Side-chain changes in a nanobody against a DUF2288 domain-containing protein

The starting design is a 115-residue nanobody that rests all three of its CDR loops on the target, a DUF2288 domain-containing protein. Every structure and binding outcome here is a computer prediction, not a measurement.

Target sequence: MKPGFSAKMPAFLLTDFLRIPPMTDQTSTLYAKLLGETAIIEWKALERFWAKGDLIWVDPNLDLIAVAEAMAENRSEIFAKWRSDGTVGPVSAEQALDLQSRDPEIWAVVVSPFIVIQVKGQEEA

Starting nanobody: QLQLVESGGGLVQAGGSMRLSCAASRNIEYIWVGWHRQAPGKQRELVAKIIAGSTNYADSVKGRFTISRDNTKNTVYLQMNSLKVEDTAVYYCAAYRSPSPLTYWGQGTQVTVSS

Backbone model:
């Protein structure tokens, strides 16, 4: 993952400062687009992208689409936190072996050049 | 499994204020957390929800209720001001994530607004 930083704080901050709390659903256009582009895929279809370092794993207790949106918006500070917490990051060799062995259904969404994935139906105990 | 525990409900006079809390067993910043309510004989309805920096409110509570999150305490709050008798309901905390259909619910806390 390449770090990217938004330098457009003033407009975003001013908008938030002047906003009355939203009276309607705040699902963003980008969030909705990413949700619509999310698909189920099997590990065999992802393996070559893992070999290239293009897969990003997301903990089953996070909203996959919100993570993908944060990536698309280059929110590097939260990604550093997720890497430190072990909740979002590259798919490890151990994870890849587990996915190959269990062959679960996997949610996947592209945030170029990465594919962001999350195992379907898995809960943290 | 994610656990959610509501607190802060009780009896309050119309026009008054009350704050509900939803304590989560783990970090909830990048998962949807919302408050729903169910009045007797009514369907459960969404009141407010929050994820990261985004919030949504039902029309019936706009301007009176504020949802917020304290990530250091893994807690979501619902500040309820200018309470009306029709706000009387059991209030439930819920968490969910897209695209999974799975929703986690708390056990609820009663809010009773008297005139």
């Amino acid at each position: 993952m390449k770090p990217g930083f938004s330098a457009k704080m003033p407009a975003f901050l001013l908008t938030d400062f002047l906003r009355i709390p939203p009276m309607t659903d705040q699902t963003s256009t980008l969030y909705a687009k990413l949700l619509g582009e999310t698909a189920i895929i099997e590990w065999k279809a992802l393996e070559r992208f893992w070999a290239k370092g293009d897969l990003i794993w997301v903990d089953p207790n996070l909203d996959l689409i919100a993570v993908a949106e944060a990536m698309a918006e280059n929110r590097s500070e939260i990604f550093a936190k997720w890497r430190s917490d072990g909740t979002v990051g590259p798919v490890s060799a151990e994870q890849a072996l587990d996915l190959q062995s269990r062959d679960p259904e996997i949610w996947a969404v592209v945030v170029s050049p990465f594919i962001v994935i999350q195992v379907k139906g898995q809960e943290e105990a | 499994q994610l656990q959610l525990v509501e607190s802060g409900g009780g009896l309050v006079q119309a026009g008054g204020s009350m704050r509900l809390s939803c304590a989560a067993s783990r970090n909830i910043e990048y998962i949807w957390v919302g408050w729903h309510r169910q009045a007797p004989g009514k369907q459960r309805e969404l009141v407010a929800k929050i994820i990261a920096g985004s919030t949504n409110y039902a029309d019936s509570v706009k301007g009176r209720f504020t949802i917020s999150r304290d990530n250091t305490k893994n807690t979501v709050y619902l500040q309820m001001n200018s309470l009306k008798v029709e706000d009387t309901a059991v209030y439930y905390c819920a968490a969910y994530r897209s695209p999974s259909p799975l929703t986690y619910w708390g056990q609820g806390t009663q809010v009773t607004v008297s005139s």

Numbering runs sequentially along each chain, without an antibody scheme. In the binder's CDR1, Tyr30 lies against a hydrophobic patch and Trp32 hydrogen-bonds to target Tyr31. CDR2 touches target Asp25, Asp63 and Ala66, while binder Arg97, Ser98 and Pro99 in CDR3 follow the target stretch from Pro60 to Leu64. Each trial makes substitutions in the parent, the best nanobody so far, and they carry forward only if the variant replaces it.

1. Binder Tyr30 rests on target Ala66, Ile78 and Trp82, and binder Pro99 on target Leu64 and Trp107. Does the Tyr30Lys, Pro99Ala variant lose affinity? Yes, predicted affinity falls sharply. No reliable pose emerges, but a charged lysine probably suits the hydrophobic patch poorly, and alanine lacks proline's ring.

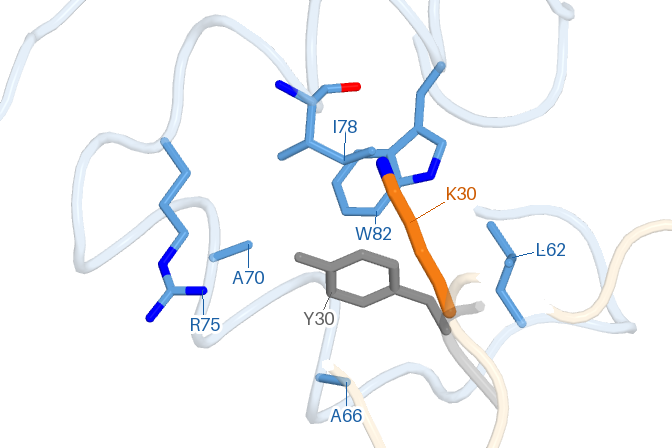
Tyr30Lys on the parent's pose near target Ala66, Ile78 and Trp82, with the old side chain gray, the new one orange and target residues blue. Dashes in these pictures mark polar contacts in a single prediction; the discussion ignores those that don't recur across predictions.

2. Trp32Arg replaces the binder's indole bonded to target Tyr31, and Pro99Tyr its small ring against target Leu64 and Trp107. Is this variant going to bind worse? Yes, it is predicted to bind far worse. Its placement is uncertain; tyrosine may be too bulky, or arginine a poor substitute for an aromatic face.

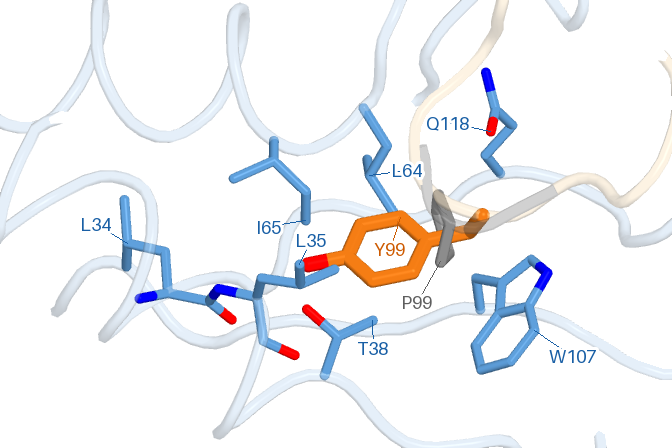
Pro99Tyr laid onto the parent's pose, near target Leu35, Leu64 and Trp107.

3. Binder Arg97 hydrogen-bonds to the target backbone at Pro60 and Gln122, and binder Trp32 to target Tyr31. How do Trp32Arg and Arg97Ile alter the interaction? The modelled interaction is greatly diminished, with no dependable pose. Isoleucine's side chain cannot make arginine's hydrogen bonds, though either substitution could be responsible.

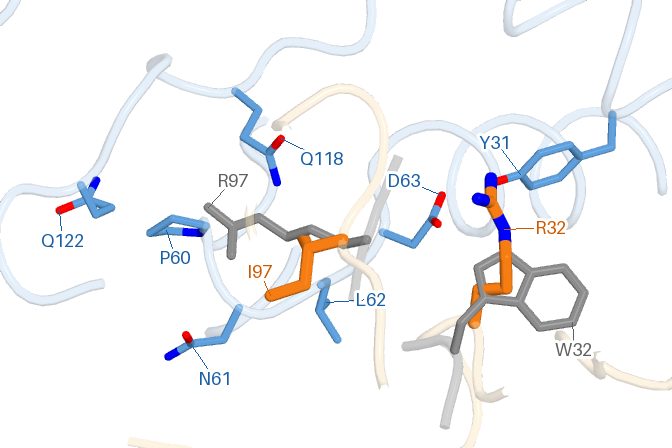
Arg97Ile and Trp32Arg, with target Tyr31, Pro60, Asp63 and Gln122.

4. Binder Asn56 touches target Asp25. Binder Ser98 bonds to target Tyr31 through its hydroxyl, and to target Asp63 and Leu64 through its backbone. Does the Asn56Asp, Ser98Leu variant lose affinity? Yes, much of the predicted affinity is lost. Contacts cannot be assigned, but the new aspartate may repel target Asp25, and leucine offers no polar group.

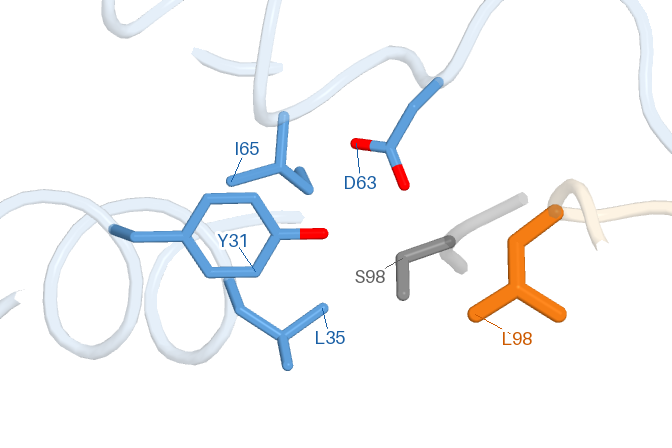
Ser98Leu laid onto the parent's pose, near target Tyr31, Leu35 and Asp63.

5. Binder Tyr57 only grazes target Met23, while binder Pro99 sits against target Leu64 and Trp107. Will the Tyr57Phe, Pro99Gly variant bind worse? Yes, far worse in the prediction, which yields no settled pose. Glycine is the likelier cause, since it removes a nonpolar surface and loosens the loop, but it is not tested alone.

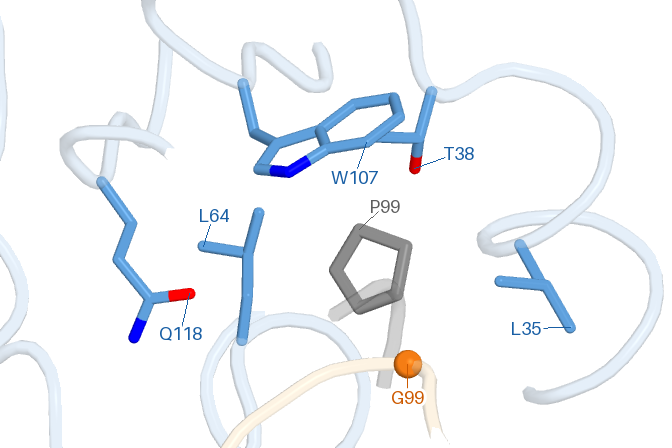
Pro99Gly laid onto the parent's pose, near target Leu64 and Trp107.

6. Binder Tyr96 has no steady partner, binder Arg97 lies along target Pro60, Leu62 and Asp63, and binder Leu102 meets target Glu123. What do Tyr96Leu, Arg97Thr and Leu102Asp do to the interaction? They weaken the computed interaction greatly and leave the pose uncertain. Removing a positive charge and adding a negative one plausibly disagrees with this acidic surface.

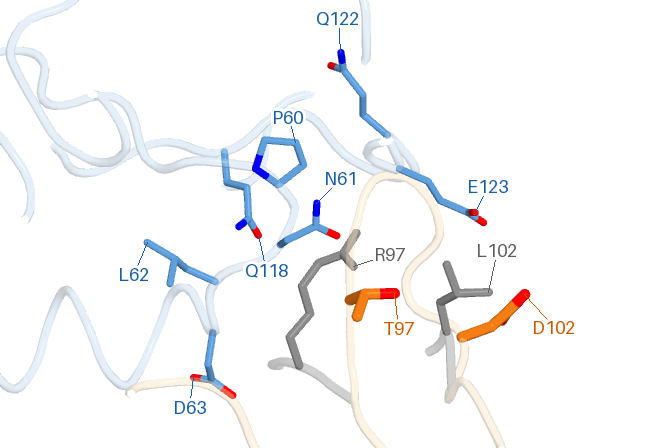
Arg97Thr and Leu102Asp on the parent's pose, near target Pro60, Asp63 and Glu123.

7. Binder Ile31 brushes target Asn61 and Asp63, binder Pro99 contacts target Leu64 and Trp107, and binder Leu102 touches target Glu123. Does the Ile31Leu, Pro99Ile, Leu102Tyr variant lose affinity? Yes, the predicted loss is large. With no trustworthy pose the cause stays open, though hydrophobicity alone may not replace proline's shape.

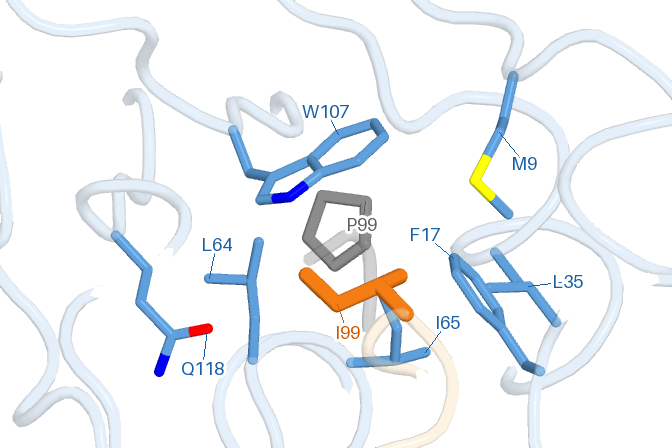
Pro99Ile, with target Leu35, Leu64, Ile65 and Trp107.

8. Binder Thr55 skims target Thr24 and Gln26, and binder Arg97 bonds to the backbone of target Pro60 and Gln122. Is the Thr55Val, Arg97Lys variant going to bind worse? No, it is predicted to bind better, and becomes the parent. In a shifted pose, the lysine keeps the bond to target Pro60 and forms a salt bridge with target Glu123, while binder Ile31 settles against target Leu62. The valine hardly reaches the target, so the charge pairing seems the likelier contributor.

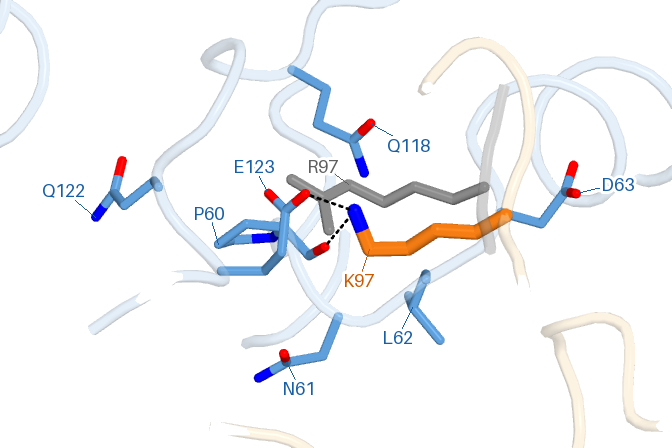
Arg97Lys, with target Pro60, Asp63, Gln122 and Glu123.

9. Binder Tyr30 covers target Ala66, Ile78 and Trp82, while binder Asn56 and Ser98 bond to target Gln26 and Tyr31, respectively. How do Tyr30His, Asn56Gly and Ser98Gly alter the interaction? The predicted interaction is diminished. Backbone bonds to target Asp63 and Leu64 survive a shift in pose, but the histidine leaves the patch for target Leu62. Both side-chain bonds vanish, as does the bond from binder Trp32 to target Tyr31. New contacts, including binder Ala52 against target Trp82, apparently fail to compensate.

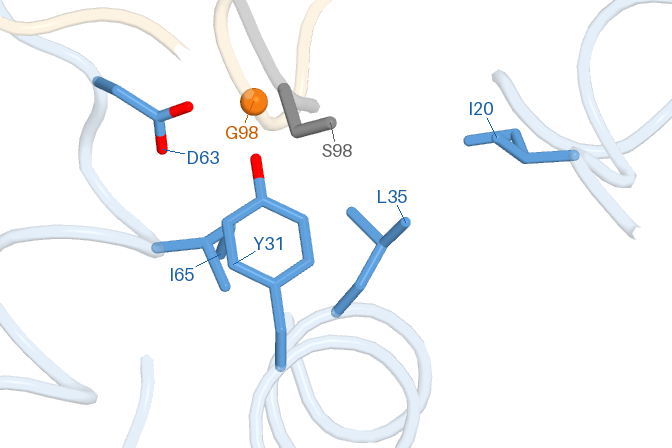
Ser98Gly, with target Tyr31, Leu35 and Asp63.

10. Binder Ile28 and Gly53 have no lasting contacts, and binder Lys97 pairs with target Glu123. Does the Ile28Val, Gly53Asp, Lys97Arg variant lose affinity? No, it gains predicted affinity and is the new parent. The pose moves, and the aspartate forms a salt bridge with target Arg75. The restored arginine gives up target Glu123 but regains the backbone of target Gln122, and the valine stays out of contact. The new salt bridge may explain the gain, though it is not isolated.

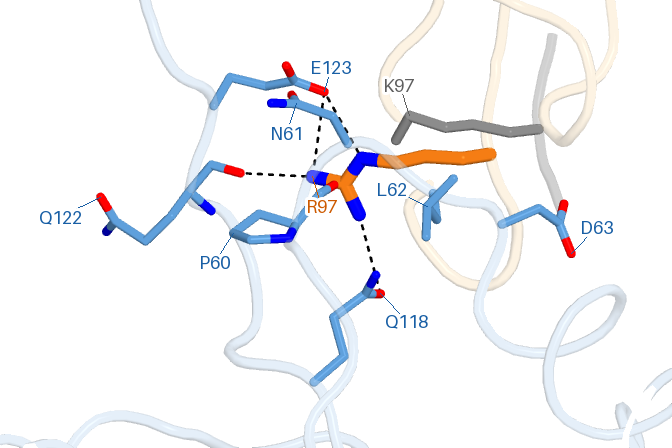
Lys97Arg, with target Pro60, Asp63, Gln122 and Glu123.

11. Binder Ser98 bonds to target Tyr31, Asp63 and Leu64, while binder Pro101 has no regular partner. Will the Ser98Lys, Pro101Met variant bind worse? Yes, it is expected to bind far worse. It cannot be placed reliably, but a long, charged lysine may fit badly where the two backbones meet.

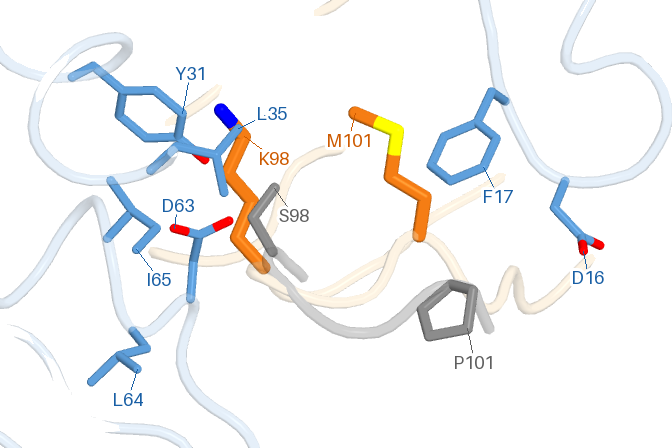
Ser98Lys and Pro101Met on the parent's pose, near target Phe17, Tyr31 and Leu64.

12. Binder Arg97 holds the backbone of target Pro60 and Gln122, and binder Ser98 bonds to target Tyr31, Asp63 and Leu64. How do Arg97Gly and Ser98Thr change the interaction? The modelled interaction is much diminished. Threonine keeps serine's bonds and adds one to target Asp63, but glycine makes almost no contact, and binder Asp53 parts from target Arg75 as the pose shifts. Losing arginine's reach probably outweighs the added bond.

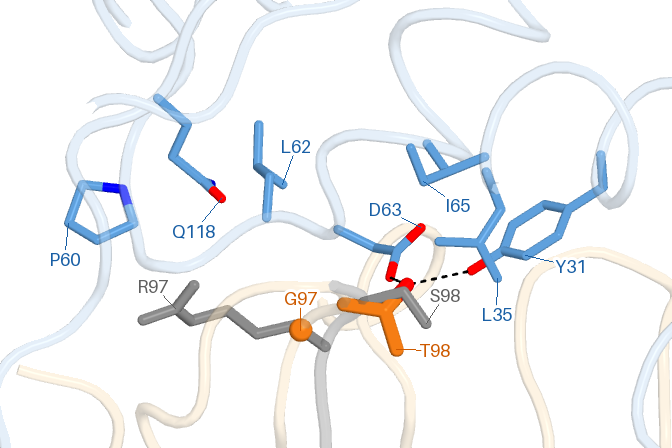
Ser98Thr and Arg97Gly, with target Tyr31, Pro60 and Asp63.

13. Binder Tyr30 lies on target Ala66, Ile78 and Trp82, and binder Trp32 both leans on and bonds to target Tyr31. Does the Tyr30Val, Trp32Met variant lose affinity? Yes, computed affinity drops steeply. No clear pose remains, perhaps because smaller aliphatic groups cannot cover the surfaces that the aromatic rings do.

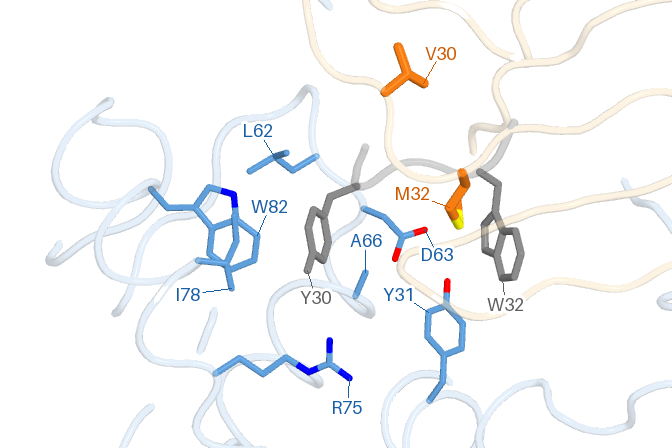
Tyr30Val and Trp32Met on the parent's pose, near target Tyr31, Ile78 and Trp82.

14. Binder Val55 and Pro101 make no steady contact, and binder Tyr104 just reaches target Glu123. Is the Val55His, Pro101Gly, Tyr104Asn variant going to bind worse? No, predicted binding improves, and it takes over as parent. Of the new residues, only histidine even brushes the target, at Gln26. As the pose adjusts, binder Arg97 trades the backbone of target Pro60 for that of Asn61, and binder Ser98 loses its bond to target Tyr31. These contacts do not explain the gain.

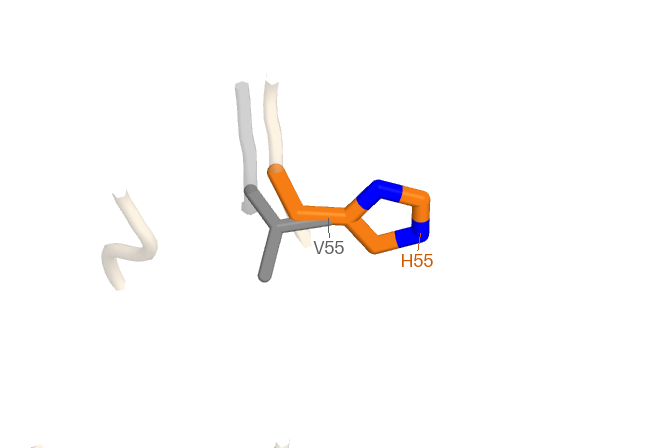
Val55His, with no target residue close enough to be drawn.

15. Binder Arg26 forms a salt bridge with target Glu124, binder Glu29 grazes target Ile78, and binder Tyr30 covers target Ala66, Ile78 and Trp82. How do Arg26Tyr, Glu29Phe and Tyr30Ile alter the interaction? It is predicted to be far weaker, with no convincing pose. Losing both the charge pair and the aromatic ring on the patch is a plausible cause.

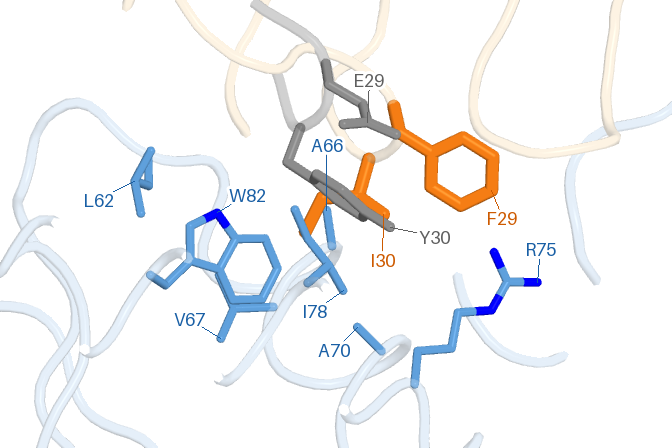
Tyr30Ile and Glu29Phe, with target Ala66, Ile78 and Trp82.

16. Binder Ile31 rests on target Leu62, and binder Ser98 now bonds only through its backbone, to target Asp63 and Leu64. Does the Ile31Thr, Ser98Asn variant lose affinity? No, it gains predicted affinity and becomes the parent. Threonine hydrogen-bonds to the backbone of target Asn61. Asparagine keeps the backbone bonds, restores the bond to target Tyr31 and touches target Leu35. Binder Trp32 also gains a bond to target Asp63, and binder Leu46 meets target Ile20. Both compact polar groups seem to suit nearby partners, and either may drive the gain.

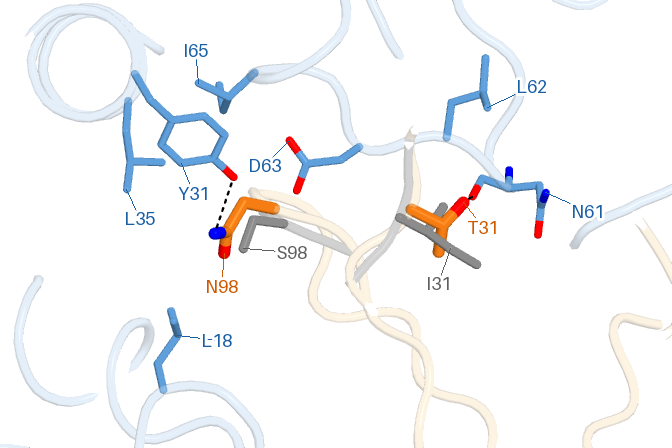
Ser98Asn and Ile31Thr, with target Tyr31, Leu35, Asn61 and Asp63.

17. Binder Thr31 bonds to target Asn61, binder Tyr96 lies against target Phe17, and binder Ser100 lightly touches target Trp107 and Gln118. Will the Thr31Ile, Tyr96Leu, Ser100Pro variant bind worse? Yes, far worse by prediction, and its pose is unresolved. Earlier parents tolerate the isoleucine, so suspicion falls more on the lost aromatic contact or on proline constraining CDR3.

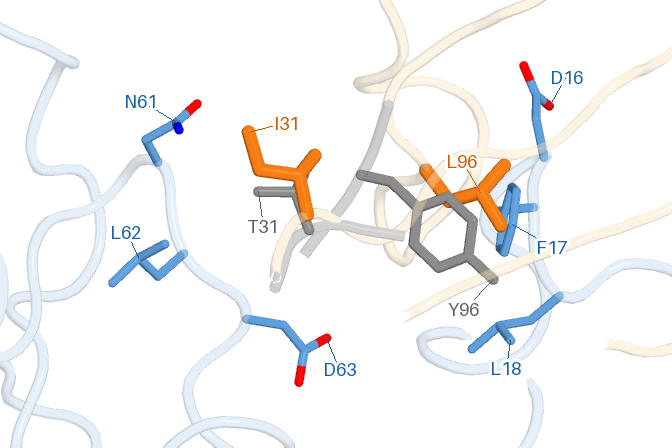
Thr31Ile and Tyr96Leu on the parent's pose, near target Phe17, Asn61 and Leu62.

The best design overall comes from trial 16 and is predicted to bind far better than the start, with a confidently modelled interface. Relative to the start, it carries Ile28Val, Ile31Thr, Gly53Asp, Thr55His, Ser98Asn, Pro101Gly and Tyr104Asn.

Final nanobody: QLQLVESGGGLVQAGGSMRLSCAASRNVEYTWVGWHRQAPGKQRELVAKIIADSHNYADSVKGRFTISRDNTKNTVYLQMNSLKVEDTAVYYCAAYRNPSGLTNWGQGTQVTVSS

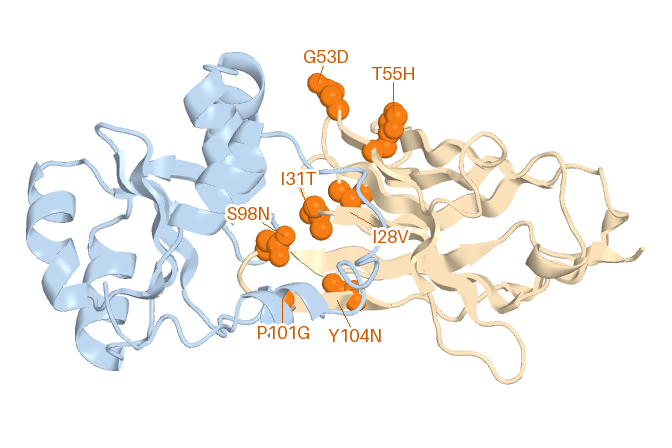
The final complex, with the target pale blue, the binder pale orange and side chains that differ from the start as orange spheres.

The predictions favor a binder whose backbone at positions 30 and 98 pairs with target Asp63 and Leu64, with rings packed around that pairing. Binder Tyr30 covers target Ala66, Ala70, Ile78 and Trp82; binder Trp32 meets target Tyr31 and joins binder Tyr96 on target Phe17; and binder Pro99 fits against target Leu64, Ile65 and Trp107.

They also favor a long, positive side chain at binder position 97 and compact polar ones at 31 and 98, best seen with threonine and asparagine together. Complementary charges complete the interface, with binder Arg26 facing target Glu124 and binder Asp53 facing target Arg75.

Because the substitutions come in groups, advice on any one position is an inference. Within that limit, the predictions argue against replacing binder Tyr30, Trp32 or Pro99, putting a short neutral residue at 97, placing leucine or lysine at 98, or adding acidic groups beside target Asp25 and Glu123.